How does a binder hold a surface that is mostly small and greasy, yet carries charges of both signs? This site is a patchwork of helix, strand and loop. Alanines and glycines offer little to grip, valines and leucines want greasy partners, and an arginine and a glutamate each want a polar or charged one. A good binder has to satisfy all of them at once.

The target is an ACT domain-containing protein from Sphingomonas, and the chain shown may be only one domain of it. The binder is an antibody Fv, with a heavy chain (H:) and a light chain (L:). Structures and outcomes here are alike computed, so read every gain or loss in binding as a forecast from a model, not a measurement.

Target sequence: MRVTVTGAASTSLLLRVVNLVALHELAFATLAAELADGGMVIRLDLADGAPPAEASLEKLRALVEVATVELTAQTGR
Starting binder: VH: QVQLQHSGGGLEQPGGSLRISCAASGFTVSSFLMSWVRQAPGKGLQWVSTIDPVGNVTHYADSVRGRFTVSRDTSKNMVYLQMNSLRVEDTALYYCVKAEDDDLFWGQGTLVTVSS VL: DIQMTQSPATLSVSPGETVTLSCRASQSVYSYLAWYRHKAGQAPMILVSGASTRASGAPARFSGSGYGTEFTLTITSLQSEDFAVYYCLQNLIRPRTFGQGTKVEVK

Folding the sequences together gives this model.
Amino acid sequence: MRVTVTGAASTSLLLRVVNLVALHELAFATLAAELADGGMVIRLDLADGAPPAEASLEKLRALVEVATVELTAQTGR
Amino acid sequence: QVQLQHSGGGLEQPGGSLRISCAASGFTVSSFLMSWVRQAPGKGLQWVSTIDPVGNVTHYADSVRGRFTVSRDTSKNMVYLQMNSLRVEDTALYYCVKAEDDDLFWGQGTLVTVSS
Amino acid sequence: DIQMTQSPATLSVSPGETVTLSCRASQSVYSYLAWYRHKAGQAPMILVSGASTRASGAPARFSGSGYGTEFTLTITSLQSEDFAVYYCLQNLIRPRTFGQGTKVEVK
Repeated sequence: MRVTVTGAASTSLLLRVVNLVALHELAFATLAAELADGGMVIRLDLADGAPPAEASLEKLRALVEVATVELTAQTGR
Repeated sequence: QVQLQHSGGGLEQPGGSLRISCAASGFTVSSFLMSWVRQAPGKGLQWVSTIDPVGNVTHYADSVRGRFTVSRDTSKNMVYLQMNSLRVEDTALYYCVKAEDDDLFWGQGTLVTVSS
Repeated sequence: DIQMTQSPATLSVSPGETVTLSCRASQSVYSYLAWYRHKAGQAPMILVSGASTRASGAPARFSGSGYGTEFTLTITSLQSEDFAVYYCLQNLIRPRTFGQGTKVEVK
């Protein structure tokens, strides 16, 4: 399972996401961030493959500077 | 130097439409969160709408959702607020705001008056 | 939405006095809290960011404190330009929300 966060072109966005992930125990195996002209993209590959709670995704979506949060799974989810 | 120049304010009747604009210099509007904040006479500041840099994602206060549309034109370095179905409660000084974390850069504001 | 409640609503004071303004959030915003001074006819001026960091260009007489849900702005030795409306702003959860403001006026 991969959570993809897009938003403001700012390291502030990365800090907001990491703080929330740490506070709500969203376990991940890898985290990657890419800063581009149109914003930042943060990808979290989850550690155990189980889908995260919808409440956790909604907390990410509510953060200032976050534009989108998408959960992607294996084909056919 | 960051500058935000407003235009397009004025008087409209309830149910009417108005477009206000913000011309930016010193930065590229597509690289930042750009917002509209308003202050009604005798009231506090209210966040109205935001356009995010990624994918032109937009957000609105509940009181304006479905009536207002925020947009930008990157070739002209402009941000717009299209205000439809205007109500008397929309009367306010409207500020264009560039948001950079906690640091908000404000324009001078443009007055929108809605009255019969 | 996070509700921001400021107190007092109005404060009548003399130049040179020290005042403390309060801001309460309906849920924790950690340190994502800013203070603004808004004089009529001007754009709001940031005074404090991150709850306690004085903004570049803000006079040294301004200081902020707090974490979570309770925050204060202290203004020592009020100057003539400080008679204005002050707003707190939470910057954690969209929509960003302002408090209703505290008006500081001359006694």

Residues are numbered sequentially along each chain. In the starting model, H:Asp101, in the third heavy loop, sits between the target's Ser12, Arg16 and Glu65. The second heavy loop lies along the target's strands, with H:Asp52 and H:Val57 both against Ala67. The light chain covers the helices: L:Tyr30 rests on Leu23, L:Tyr32 on Arg16, and L:Arg94 lies beside Ala62.

Start with charge. H:Asp101 hydrogen-bonds to the target's Ser12 and forms a salt bridge with Arg16, while its backbone bonds to Glu65, whose like charge is close by. What does H:Asp101Asn do, keeping the shape but dropping the charge? Predicted affinity hardly moves, and the starting design remains the running best. The asparagine still rests on Ser12 and hydrogen-bonds to Arg16, and the backbone bond to Glu65 stays. Perhaps losing the salt bridge is offset by easing the repulsion from Glu65.

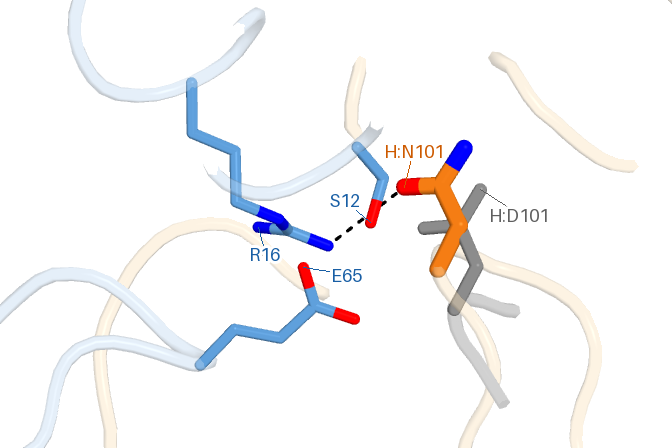
Close-up of H:Asp101Asn, old side chain gray and new one orange, with the target's Ser12, Arg16 and Glu65 in blue. Only one of the repeated predictions is pictured each time, with dashes for its possible hydrogen bonds; only those that persist from model to model count as bonds in the text.

Now try something bulkier at the same place: H:Asp101Tyr + L:Asn91Gln. The light-chain asparagine uses its backbone to hydrogen-bond to the target's Arg16. How does this mutant compare? It is a poorer predicted binder, and neither substitution is kept. The model places neither new side chain with confidence, so there are no new contacts to read. Tyrosine is much larger than aspartate and cannot form its salt bridge, which may matter, but the two changes cannot be separated.

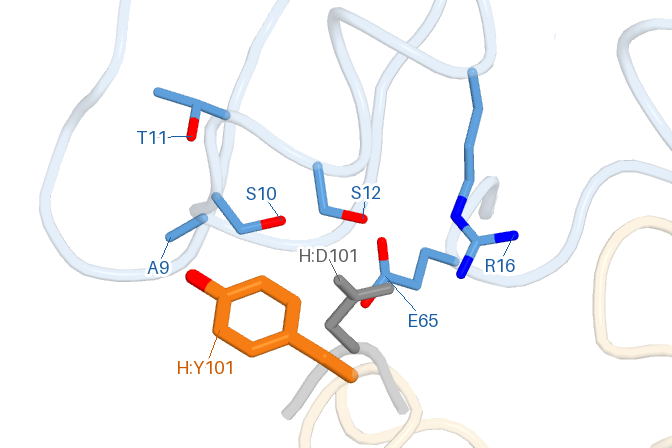
Close-up of H:Asp101Tyr near the target's Ser12, Arg16 and Glu65.

In the second heavy loop, H:Asp52 and H:Val57 both touch the target's Ala67. Consider H:Asp52Asn + H:Val57Glu, which removes a charge at one position and adds one at the other. Does the exchange pay? The calculation strongly disfavors it, and the running best is unchanged. Neither new side chain gets a trustworthy placement. A likely problem is the charged glutamate replacing a greasy valine beside an alanine, though the asparagine may share the blame.

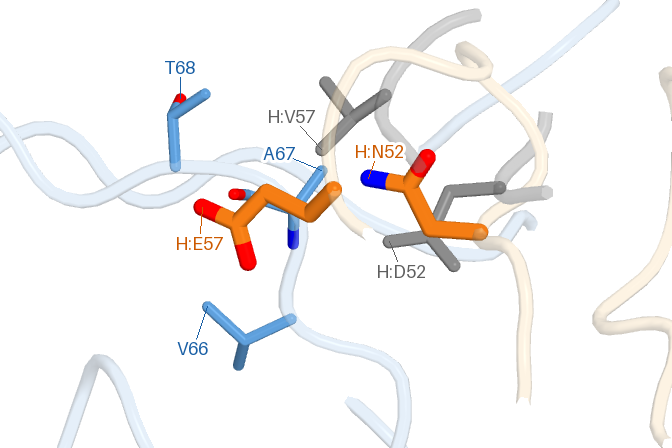
Close-up of H:Val57Glu and H:Asp52Asn near the target's Val66, Ala67 and Thr68.

On the light chain, L:Tyr30 lies against Leu23 on a target helix. What follows from L:Tyr30Arg, a long charged chain in place of an aromatic ring? Predicted affinity falls sharply, so the tyrosine stays. The arginine has no reliable position in the model. Since this is a single substitution, the loss belongs to it, and the probable reason is that a charged group is a poor match for greasy Leu23.

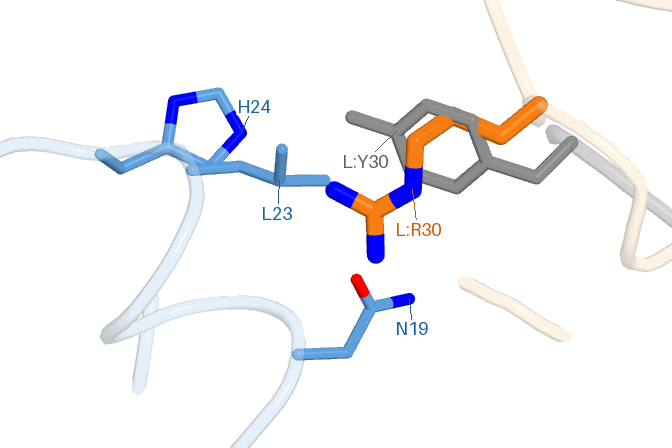
Close-up of L:Tyr30Arg near the target's Asn19, Leu23 and His24.

Return to H:Asp52, resting on Ala67, and make it aromatic: H:Asp52Phe + H:Asp102Ser. The second residue, in the third heavy loop, has no steady contact with the target. Is this mutant more likely to bind? By the model, yes, and both substitutions carry forward into a new running best. The phenylalanine now lies across Glu65, Val66 and Ala67, while H:Ser102 still touches nothing steadily. Nearby, H:Val54 loses its packing on Thr6 and Gly7, and the side chain of L:Arg94 moves its hydrogen bond from the backbone of Val66 to that of Arg61. The broad, greasy ring probably helps, but the pair was never split.

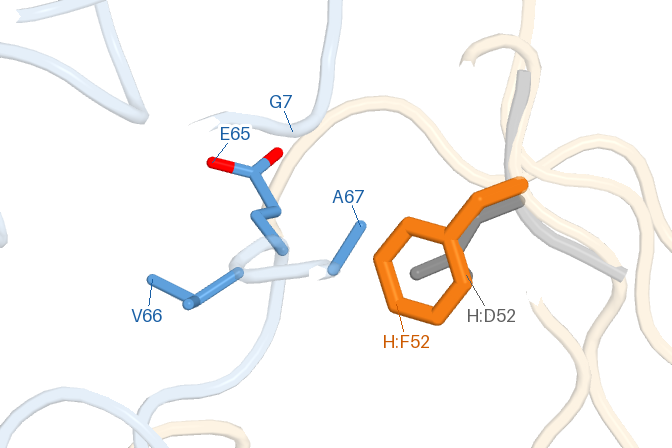
Close-up of H:Asp52Phe near the target's Gly7, Glu65, Val66 and Ala67.

In this new background, H:Val54 keeps a backbone-to-backbone hydrogen bond with the target's Gly38. What does one more carbon do, in H:Val54Ile? The calculation favors it, and isoleucine joins the running best. The new side chain reaches Thr6, Gly7 and Gly39, although the bond to Gly38 is no longer seen. A slightly longer greasy chain plausibly fills space that valine leaves open.

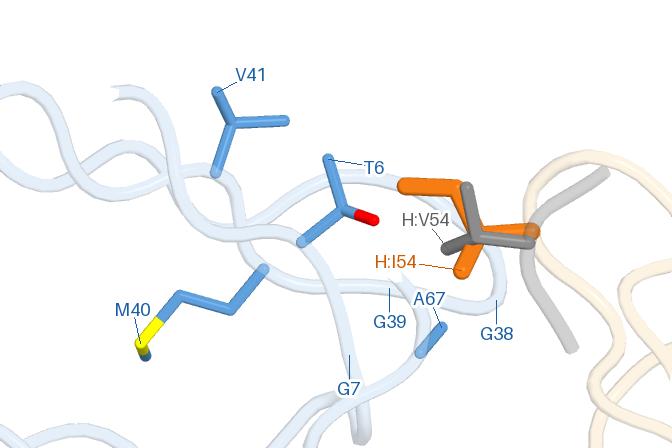
Close-up of H:Val54Ile near the target's Thr6, Gly7, Gly38 and Gly39.

If a little more bulk is worth testing at one position, what about a lot more at its neighbor? H:Val57 lies against the target's Ala67 and Thr68, and H:Val57Phe puts a ring there. This mutant is a poorer predicted binder, so valine remains. The phenylalanine meets the same two residues and no others. Meanwhile H:His59 loses its side-chain hydrogen bond to the backbone of Ala67, and L:Arg96 ends up near the like-charged Arg16. The ring may simply be too large for this spot.

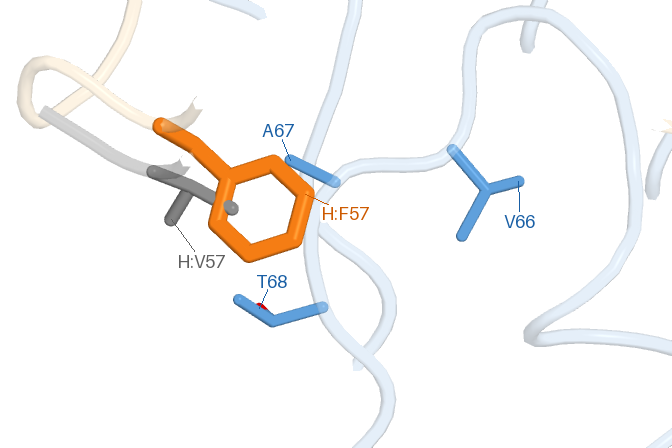
Close-up of H:Val57Phe near the target's Val66, Ala67 and Thr68.

Next, three positions change together: H:Leu33Met + H:Phe52Leu + L:Arg94Ser. H:Leu33 rests on the target's Ala8 and Glu65, and H:Phe52 on Gly7, Glu65, Val66 and Ala67. L:Arg94 lies on Ala62, shares a backbone-to-backbone hydrogen bond with it, and bonds through its side chain to the backbone of Arg61. Can other side chains do these jobs? Less well, by the model: predicted affinity falls, and all three are dropped. Methionine meets Val64 and Glu65, leucine gives up Gly7, and serine keeps only the backbone bond to Ala62. H:His59 again loses its bond to Ala67. Smaller side chains at 52 and 94 probably cover less of the target, but no single change can be blamed.

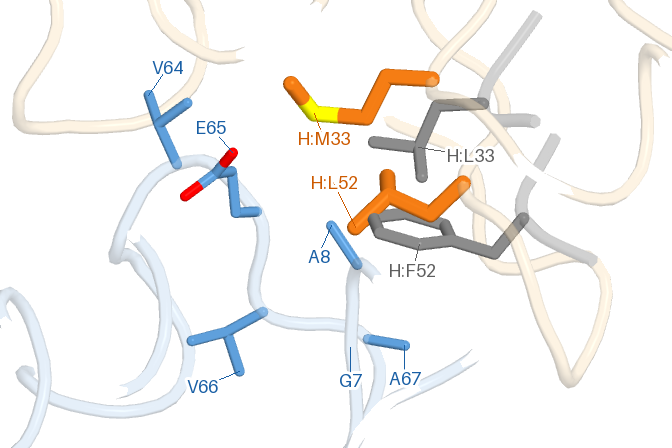
Close-up of H:Phe52Leu and H:Leu33Met near the target's Gly7, Ala8, Val64, Glu65, Val66 and Ala67.

H:Thr28, in the first heavy loop, has no steady contact with the target. Does H:Thr28Ser, which trims one methyl group, matter? The calculation sees no real difference, and threonine stays for now. Serine touches nothing steadily either, which fits the flat result.

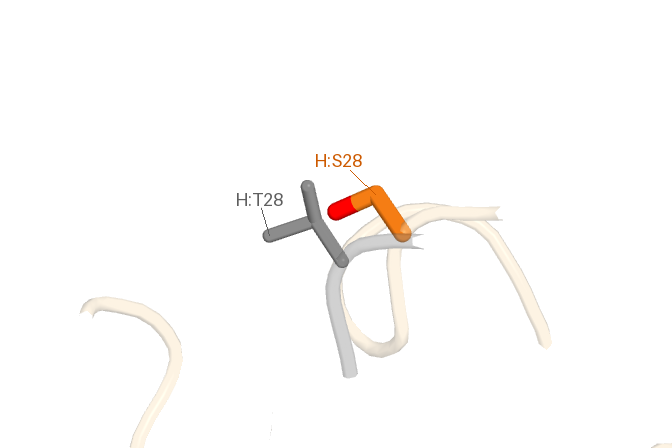
Close-up of H:Thr28Ser, with no target residue near enough to be drawn.

Now put that serine in company: H:Thr28Ser + H:Val29Leu + H:Leu33Tyr. H:Val29 also lacks a steady contact, while H:Leu33 rests on the target's Ala8 and Glu65. Is the trio a better or a poorer predicted binder? Better, and all three substitutions enter the running best. Positions 28 and 29 still make no steady contact. The tyrosine keeps both of leucine's neighbors and adds a hydrogen bond to Glu65. Its hydroxyl gives the acid a polar partner, a likely source of the gain, though H:Val29Leu was never tested alone.

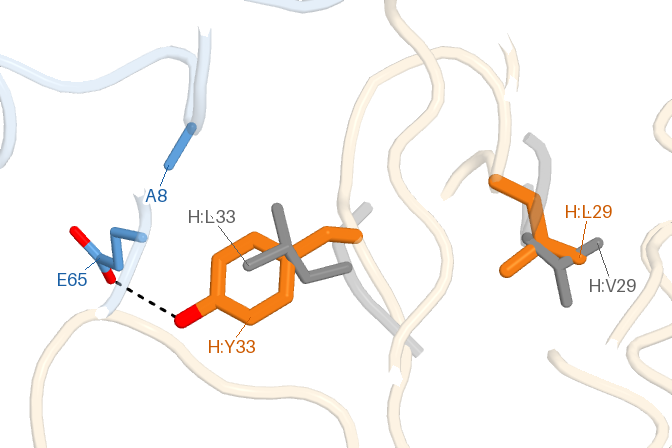
Close-up of H:Leu33Tyr and H:Val29Leu near the target's Ala8 and Glu65.

Turn to two charged residues: H:Glu100Asp + L:Arg94Asp. H:Glu100 only grazes the target's Glu65, while L:Arg94 bonds to the backbone of Arg61 and lies on Ala62. What happens when one acid is shortened and a base becomes an acid? The mutant is less likely to bind, by the model, and is set aside. L:Asp94 keeps its backbone bond to Ala62 and leans on Val64, but the link to Arg61 is gone. H:Asp100 touches nothing steadily, and H:Asp101 loses Ser12, Arg16 and Glu65 altogether. Aspartate is shorter than arginine and opposite in charge, which may explain much of this, but the pair leaves it open.

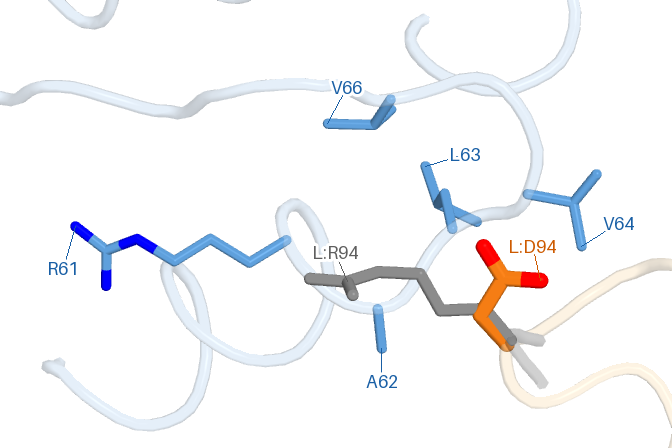
Close-up of L:Arg94Asp near the target's Arg61, Ala62, Leu63, Val64 and Val66.

H:Phe52 spans the target's Gly7, Glu65, Val66 and Ala67. Could a polar side chain of moderate size, H:Phe52Gln, serve there? Predicted affinity drops steeply, and phenylalanine stays. The model cannot settle where the glutamine goes. With nothing else changed, the loss is due to this substitution, probably because a polar amide replaces a greasy ring.

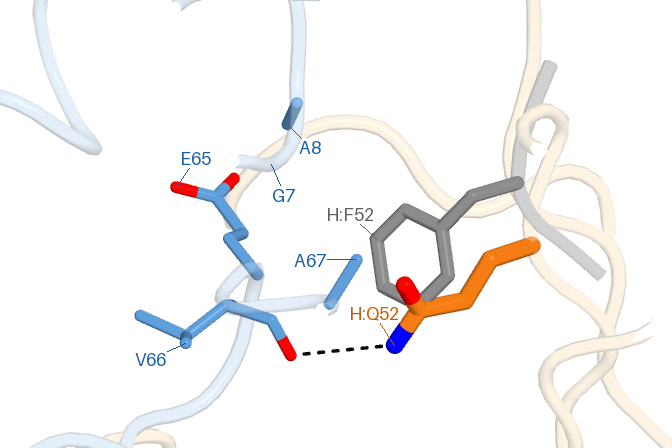
Close-up of H:Phe52Gln near the target's Gly7, Ala8, Glu65, Val66 and Ala67.

Another trio brings back a familiar light-chain change: H:Ser31Asp + H:Asp103Gln + L:Arg94Asp. H:Ser31 just brushes the target's Ala9 and Gly38, H:Asp103 has no steady contact, and L:Arg94 holds Arg61 and Ala62 as before. How does it fare? The calculation disfavors it heavily, and nothing is kept. Positions 31 and 103 look much as they did, while L:Asp94 again loses the Arg61 bond and H:Asp101 again loses its three partners. The lost arginine contacts are a plausible cause, but three changes came together.

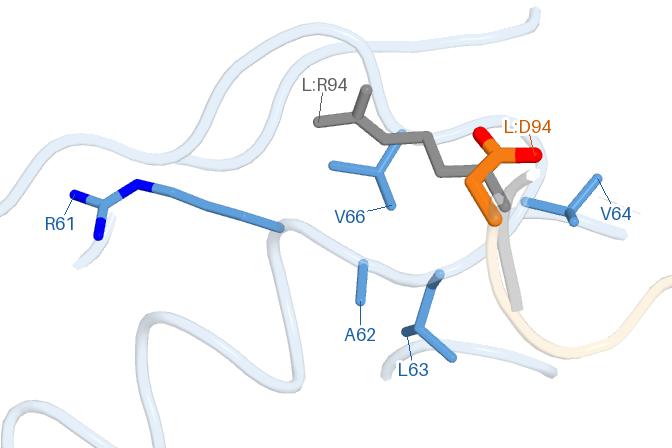
Close-up of L:Arg94Asp, made alongside H:Ser31Asp and H:Asp103Gln, near the target's Arg61, Ala62 and Val64.

Suppose H:Asp103 is left alone and H:Glu100, with its glancing touch on Glu65, changes instead: H:Ser31Asp + H:Glu100Asp + L:Arg94Asp. H:Ser31 and L:Arg94 start from the same contacts as before. Is the result any different? Predicted affinity still falls, though less severely than in the previous mutant, and the running best stands. The listed losses at L:94 and H:Asp101 are the same, so the contacts do not explain the difference in size.

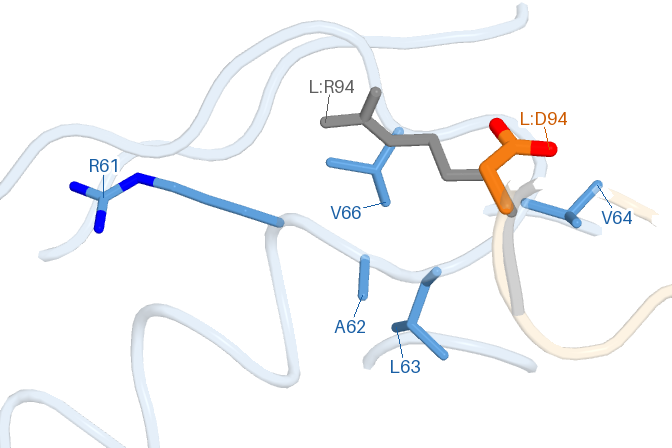
Close-up of L:Arg94Asp, made alongside H:Ser31Asp and H:Glu100Asp, near the target's Arg61, Ala62 and Val64.

What does H:Ser31Asp do by itself, starting from that light brush with the target's Ala9 and Gly38? Very little: the mutant is level with the running best, and serine stays. Aspartate makes the same faint contact, so a charge at this edge seems to be tolerated.

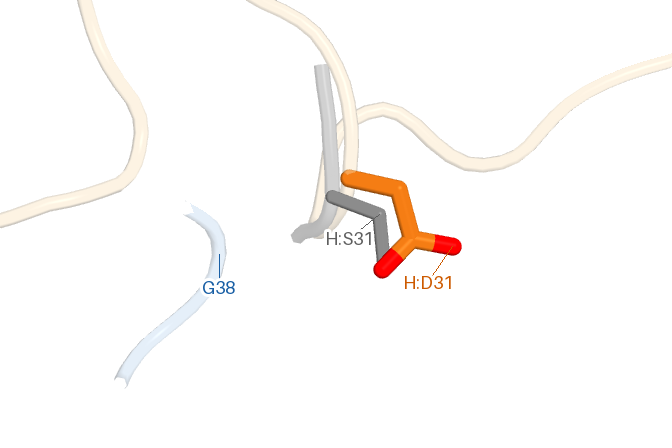
Close-up of H:Ser31Asp near the target's Gly38.

Two residues without steady contacts, H:Thr58 and L:Ser31, now change beside the arginine that holds Arg61 and Ala62: H:Thr58Ser + L:Ser31Gly + L:Arg94Asp. Where does this leave binding? The mutant is a poorer predicted binder and is not adopted. The two small changes still touch nothing steadily. L:Asp94 lacks the Arg61 bond, and H:Asp101 loses its salt bridge to Arg16 and its backbone bond to Glu65. The change in charge and length at 94 is again the likelier cause, but not yet a proven one.

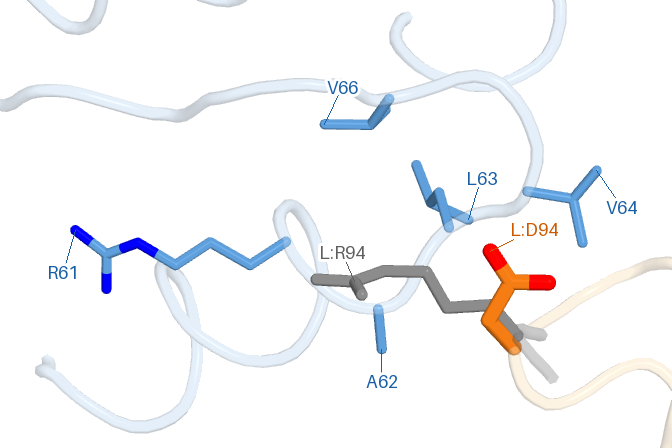
Close-up of L:Arg94Asp, made alongside H:Thr58Ser and L:Ser31Gly, near the target's Arg61, Ala62 and Val64.

Take L:Ser31Gly alone, at a position with no steady contact. Does removing the side chain count? Not noticeably, by the calculation, and the serine remains. Glycine touches nothing steadily either, as expected for a residue away from the interface.

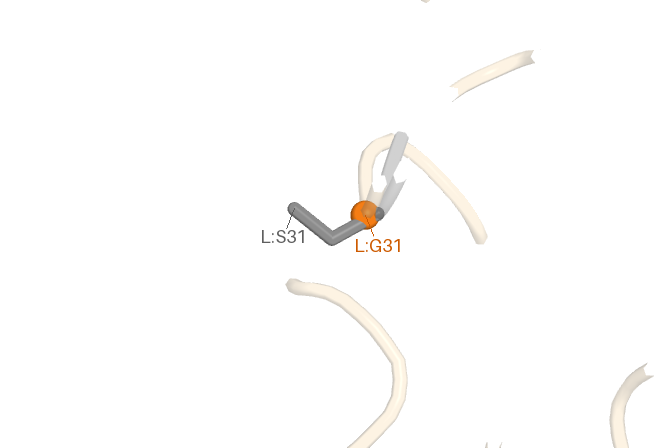
Close-up of L:Ser31Gly, with no target residue near enough to be drawn.

Finally, pair it with the light-chain aspartate: L:Ser31Gly + L:Arg94Asp, where the arginine starts with its usual hold on Arg61 and Ala62. What does the comparison teach? Predicted affinity falls, and the running best is unchanged. Since the glycine alone is neutral, the loss points to L:Arg94Asp. The Arg61 bond goes, and so do H:Asp101's contacts with Ser12, Arg16 and Glu65. A short acid seems unable to replace a long base here.

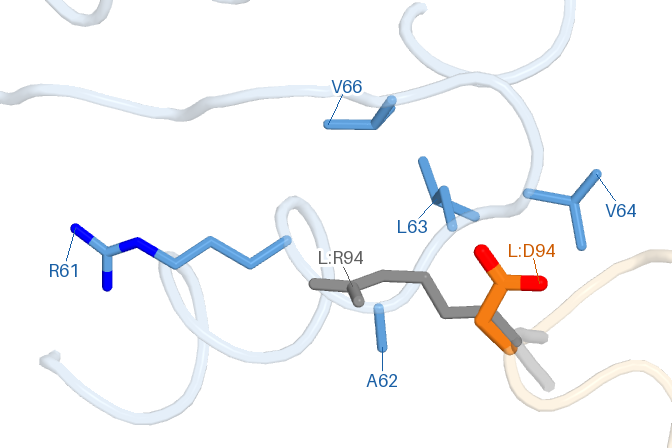
Close-up of L:Arg94Asp, made alongside L:Ser31Gly, near the target's Arg61, Ala62 and Val64.

The overall best is therefore the mutant that gained H:Thr28Ser, H:Val29Leu and H:Leu33Tyr on top of H:Asp52Phe, H:Asp102Ser and H:Val54Ile. Its predicted affinity is far above that of the starting design.

Final binder: VH: QVQLQHSGGGLEQPGGSLRISCAASGFSLSSFYMSWVRQAPGKGLQWVSTIFPIGNVTHYADSVRGRFTVSRDTSKNMVYLQMNSLRVEDTALYYCVKAEDSDLFWGQGTLVTVSS VL: DIQMTQSPATLSVSPGETVTLSCRASQSVYSYLAWYRHKAGQAPMILVSGASTRASGAPARFSGSGYGTEFTLTITSLQSEDFAVYYCLQNLIRPRTFGQGTKVEVK

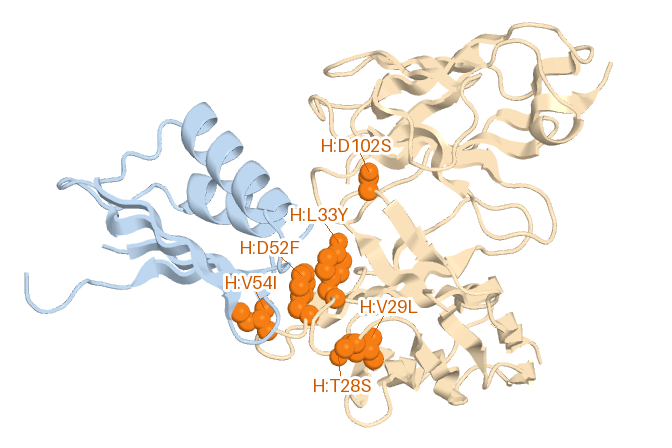
The whole final complex, target pale blue and binder pale orange, with the side chains that differ from the start as orange spheres.

What does this target want from a binder? Along its strands and the neighboring loop, the predictions favor greasy side chains of the right size. Position H:52 wants a broad aromatic: phenylalanine arrived in a winning pair, and replacing it with glutamine alone was very costly. H:54 prefers isoleucine to valine. H:57 should stay valine, since phenylalanine alone did worse and glutamate was part of a much poorer pair.

Around the target's charges, polarity helps. At H:33, tyrosine can meet both Ala8 and Glu65, though its gain came in company. At H:101, aspartate and asparagine look equal in the starting design, and both engage Arg16; tyrosine appeared only in a losing pair.

On the helix side, keep L:Tyr30 against Leu23 and avoid arginine there. Keep L:Arg94 as well, for its hold on Arg61 and Ala62. Aspartate is disfavored at that position, and serine, seen only in a losing trio, remains doubtful. Positions H:28, H:31 and L:31 tolerate the small changes tried alone, so they are better places to adjust other properties than to seek affinity.